The target is a DUF2345 domain-containing protein from Actinomycetota, possibly just one domain of it: MATKAGERLDFDGGVQVIVTKGGEADISASSGGEGLKVGKRYQDEDSGIEVLVTKPGAVTLQCNGKDMALQEPKKTKSAD

The starting design is a 67-residue minibinder: GHPSNEVTVVRFTHKGRTYWAIYIFDKGVEYYFFFELDPYNPNELHEVEDPKIIRIAKRVILREMNQ

The site is mostly strand surface. Binder V9, I22, I24, F33 and F35 cover a largely nonpolar patch formed by target I18, T20, V38, L52 and T54. Around it, binder N43 and L45 hydrogen-bond to the target backbone, and binder E47 forms a salt bridge with target R41. All structures and outcomes here are computed and would need experimental confirmation.

## Variant 1

Predicted affinity after V7W, F33I and N43Q falls far below that of the starting design, our first incumbent. Originally, V7 rests against target T54 and K55, F33 covers target G39 and L52, and N43 hydrogen-bonds to the backbone of target A5 and G22. The variant has no reliable pose, so the cause stays open.

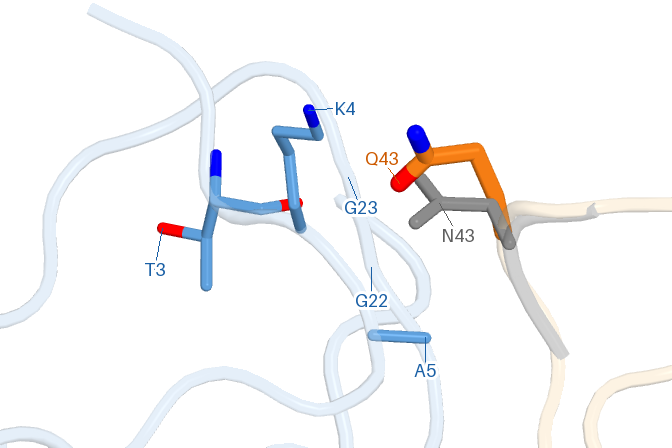
N43Q near target T3, A5 and G22, with the old side chain gray, the new one orange and target residues blue. Throughout, dashed lines are the polar contacts of just the one model drawn; a bond that most other predictions lack is treated as absent in the text.

## Variant 2

With I24F, P42V and N43D, the modelled interface is plausibly much less stable. I24 normally contacts target V38 and T54, while loop residue P42 only grazes target A5. No dependable pose emerges. Aspartate lacks asparagine's side-chain hydrogen-bond donor, which may matter beside the target backbone.

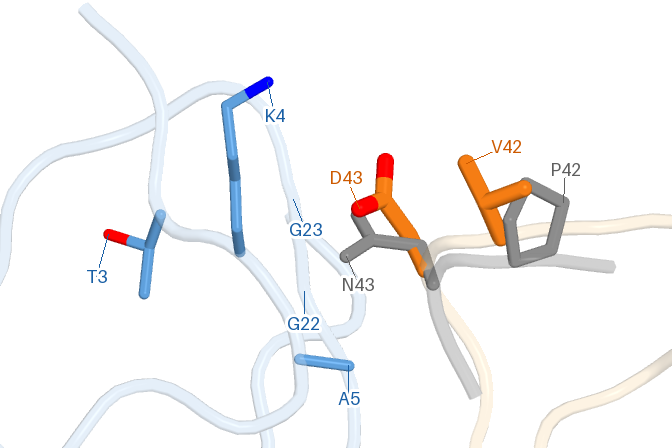
N43D and P42V near target T3, K4, A5 and G22.

## Variant 3

In the N5K, N43F, L45Y variant, predicted recognition of the target is much poorer, and the placement is uncertain. Both asparagines had hydrogen-bonded to target backbone, N5 at T54, and L45 had nestled against target A5 and T20. Aromatics could crowd that edge, and lysine could repel target K55.

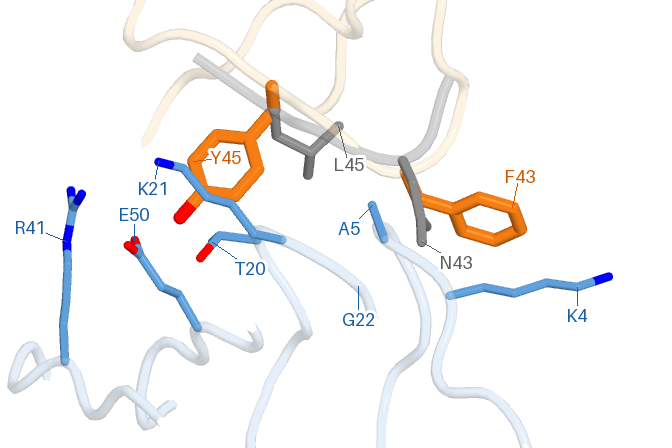
L45Y and N43F laid onto the earlier design's pose, near target A5, T20 and G22.

## Variant 4

F33M and E47Q put computed affinity below the incumbent's. Methionine still reaches target G39 and L52, but neutral glutamine gives up the salt bridge and only brushes target R41. Binder N5 also loses target T54 and K55. The missing charge is a reasonable suspect, though it isn't tested alone.

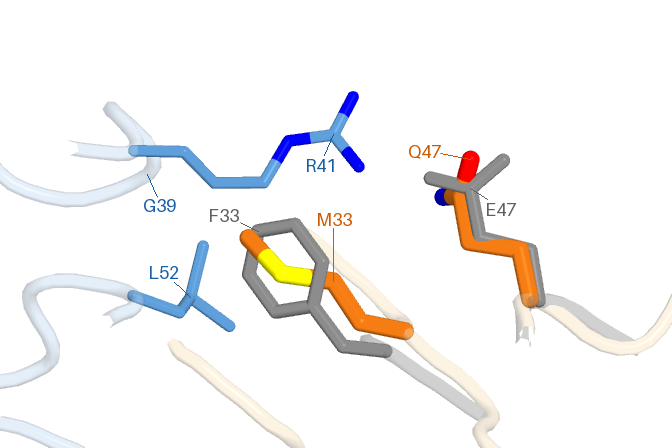
F33M and E47Q with target G39, R41 and L52.

## Variant 5

N5Q, D26K and F33H plausibly leave the predicted interface far less stable. N5 had reached target T54, and D26 had sat beside target V38. There is no trustworthy pose to inspect, but polar histidine may suit target L52 less well than phenylalanine.

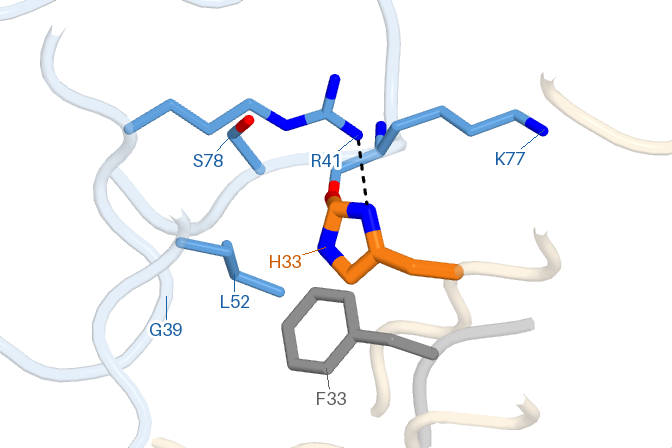
F33H near target G39, R41 and L52.

## Variant 6

Modelled recognition is poorer with E44Q, L45A and E47Q, and the binding position is unresolved. E44 had lain along target K21. The mutations remove acids near target K21 and R41, plus most of the side chain that met target A5 and T20, and any of these losses could contribute.

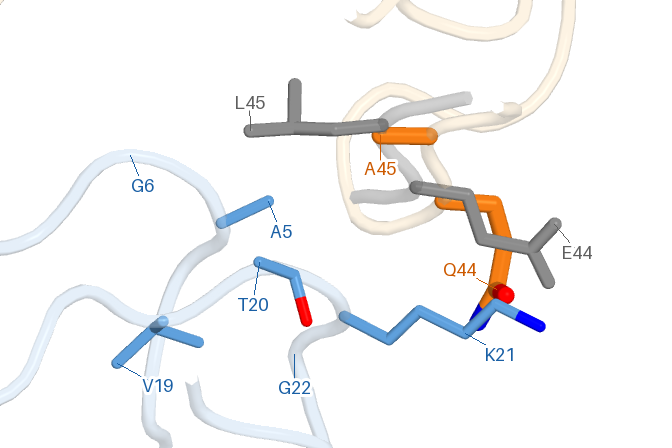
L45A and E44Q near target A5, T20 and K21.

## Variant 7

After I24W and N43Q, expected affinity stands below the incumbent's, again without a credible pose. Tryptophan may be too bulky between target V38 and T54, and glutamine's extra carbon may misplace the amide that bonded to target A5.

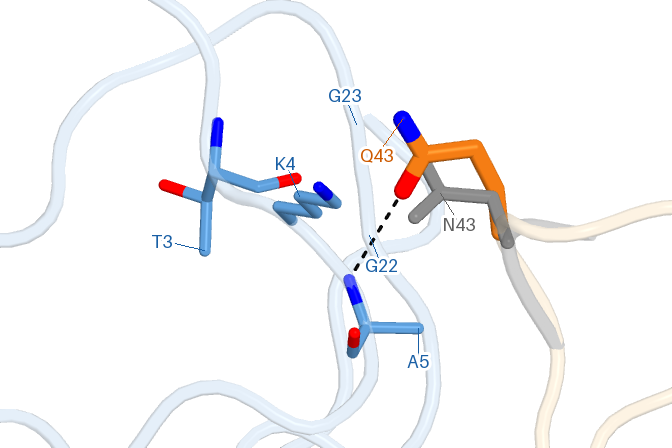
N43Q beside target T3, A5 and G22.

## Variant 8

I22V, D26H and E47D give a modelled interface that is plausibly far more stable, and this becomes the incumbent. H26 keeps target V38 and adds target P56, whose ring offers a better surface for an imidazole than for a carboxylate. D47 holds the salt bridge to target R41 with a shorter side chain.

Meanwhile, V22 only skims target I18 and T54, and binder N5 loses its contacts. The P56 contact is an attractive explanation, but credit belongs to the set.

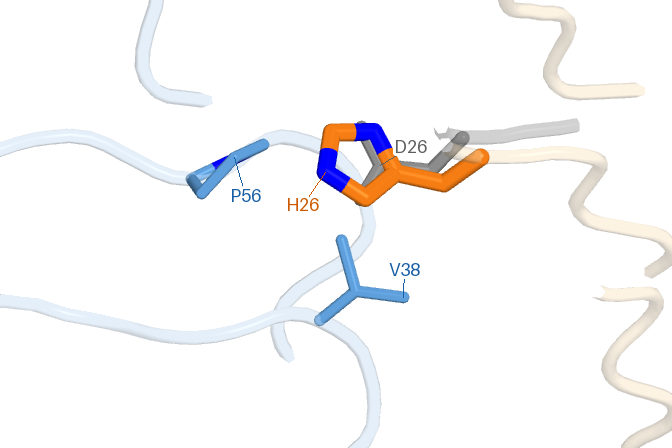
D26H with target V38 and P56.

## Variant 9

The F25L, V29E, D47E variant is predicted to recognize the target less well. Either acid at 47 pairs with target R41, and positions 25 and 29 have no steady target contact before or after. The contacts don't explain this result.

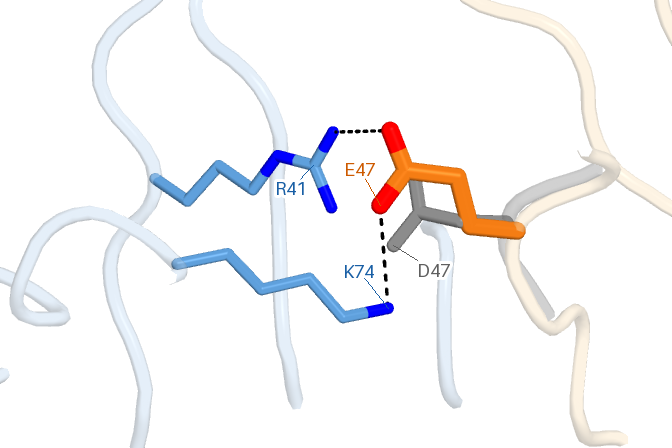
D47E with target R41 and K74.

## Variant 10

W20Q, I24Q and F33I drop predicted affinity far below the incumbent's, and no convincing pose remains. W20 had covered target G6, and F33 target G39 and L52. Glycines leave flat surfaces that aromatic rings can cover, so losing both rings may hurt, as may a polar group beside target V38.

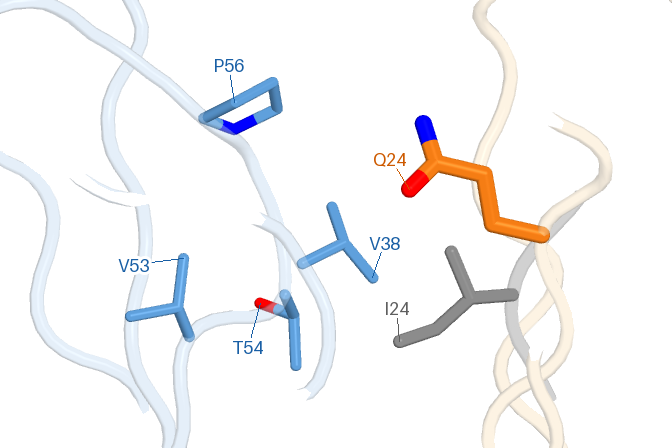
I24Q near target V38, T54 and P56.

## Variant 11

After I24Q, F35N and N43Y, the computed interface is plausibly much less stable, with no settled placement. In the incumbent, F35 spans target T20, R41 and L52. Amides at 24 and 35 probably weaken the nonpolar centre, while tyrosine replaces the amide that bonded to target A5.

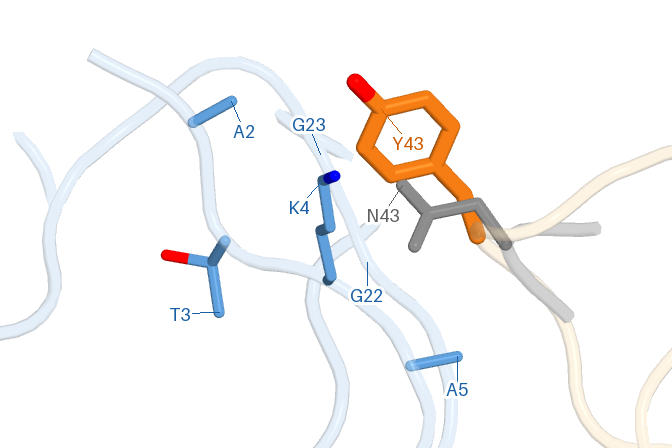
N43Y near target T3, A5 and G22.

## Variant 12

Predicted recognition is poorer with P3S, W20F and H26D. S3 grazes target K55 and F20 still covers target G6, but D26 keeps only target V38 and loses P56. Binder N5 regains its contacts and V22 settles onto target I18, yet these gains don't compensate. This supports histidine at 26 without isolating it.

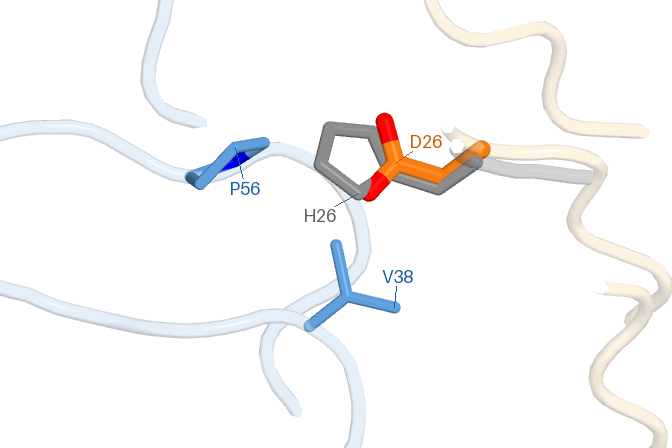
H26D with target V38 and P56.

## Variant 13

Computed affinity after I24F and N43M is far below the incumbent's. F24 still meets target V38 and T54. M43 lies against target K4, G22 and G23 and keeps the backbone bond to G22, but loses the hydrogen bond to A5.

Elsewhere, binder V7 gains a backbone hydrogen bond to target R8, while binder Y31 loses target V38 and F35 loses target L52. The larger side chains may be shifting the sheet out of place.

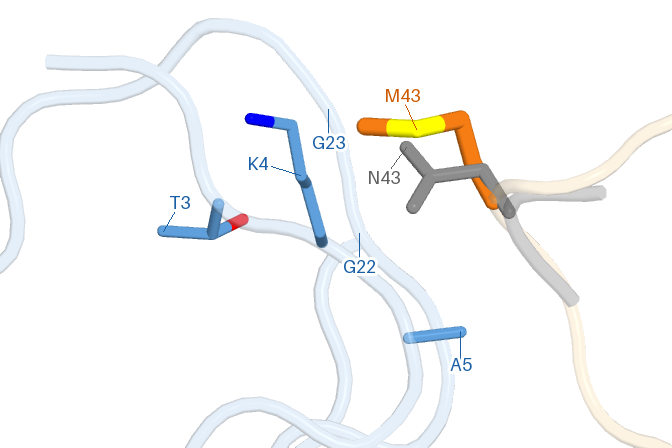
N43M with target K4, A5, G22 and G23.

## Variant 14

With T18I and E44V, the predicted interface is plausibly more stable, and both are carried forward. Binder position 18 has no steady target contact either way. V44 touches target K21 as glutamate did, so that contact apparently needs no acid. Binder N43 loses its bond to target A5, and the contacts offer no clear reason for the gain.

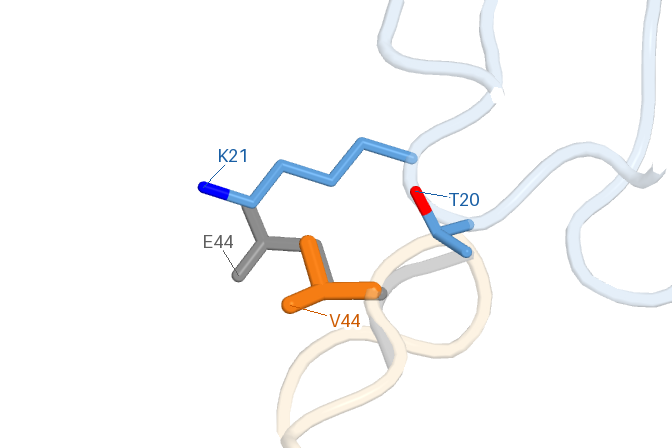
E44V beside target T20 and K21.

## Variant 15

Modelled recognition improves with H14D, K15R and E49Y, making this the incumbent. None of the new side chains steadily contacts the target, and E49's salt bridge to target K74 disappears. However, binder N43 now bonds to the backbone of target T3 and A5, and V22 meets target I18, while L45 loses target A5. Any benefit is probably indirect.

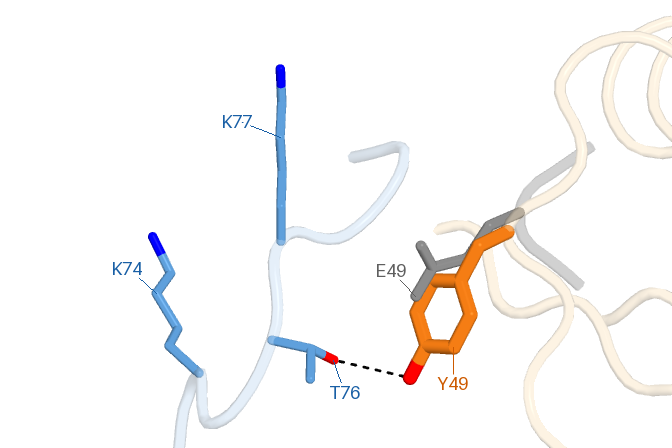
E49Y near target K74, T76 and K77.

## Variant 16

Expected affinity after T13I and L62R is about level with the incumbent's, so neither is kept. Position 13 is on the binder's first strand and 62 on its helix, and neither steadily touches the target before or after.

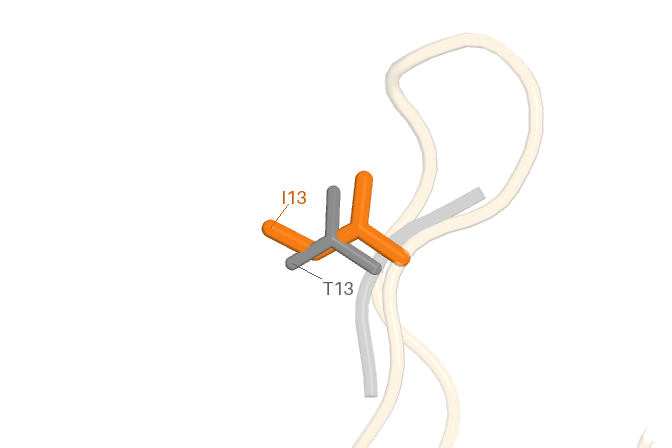
T13I, with no target residue close enough to be drawn.

## Variant 17

V22I, H26D and D47E plausibly make the modelled interface far less stable, leaving no reliable pose. They undo variant 8, replacing the residues that meet target I18, V38, P56 and R41. The trio evidently still matters in this background, though the individual shares remain unknown.

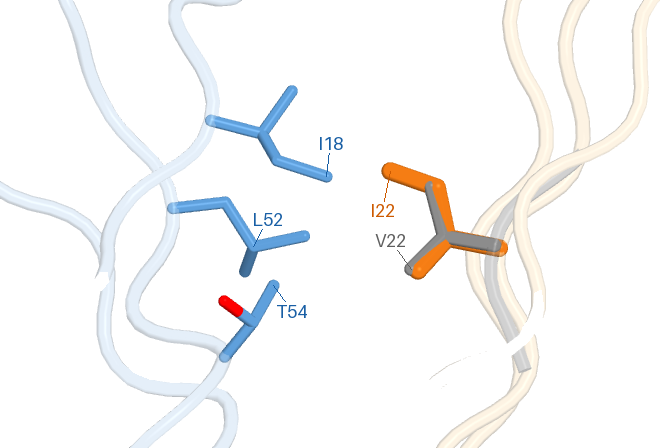
V22I near target I18, L52 and T54.

## What the predictions favor

The best design is variant 15, which also carries the mutations of variants 8 and 14. It is predicted to bind far better than the start, with a confidently modelled interface: GHPSNEVTVVRFTDRGRIYWAVYIFHKGVEYYFFFELDPYNPNVLHDVYDPKIIRIAKRVILREMNQ

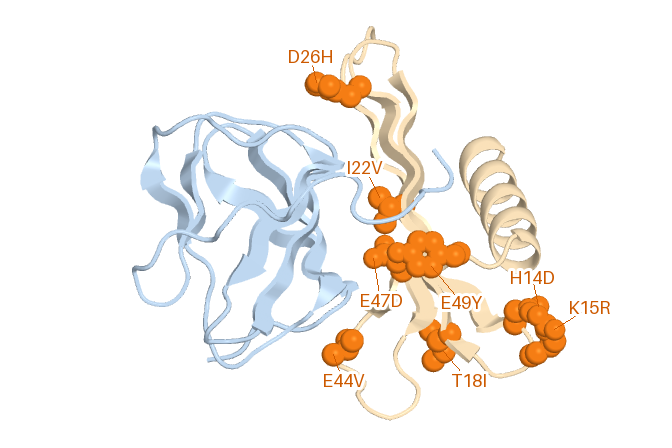
The final complex, with the target pale blue, the binder pale orange and side chains that differ from the start as orange spheres.

The predictions favor a closely fitted nonpolar binder sheet. Compact V7, V9, V22 and I24 cover target I18, V38 and T54. Aromatic W20, Y31, F33 and F35 cover target G6, V38, G39, L52 and T20, and H26 extends the surface to target P56.

At the edges, they favor an acid at binder 47, aspartate in the best design, opposite target R41. Small amides suit the exposed backbone: binder N43 at target T3 and A5 and, less consistently, N5 at target T54. Binder L45 pairs its backbone with target T20, and valine at 44 suffices beside target K21.

Avoid bulky or polar residues at 24, losing the rings at 33 and 35, neutralizing 47 and replacing N43. Every variant making such a change fares worse in the predictions, although each carries other mutations too, so these are trends rather than single-residue rules.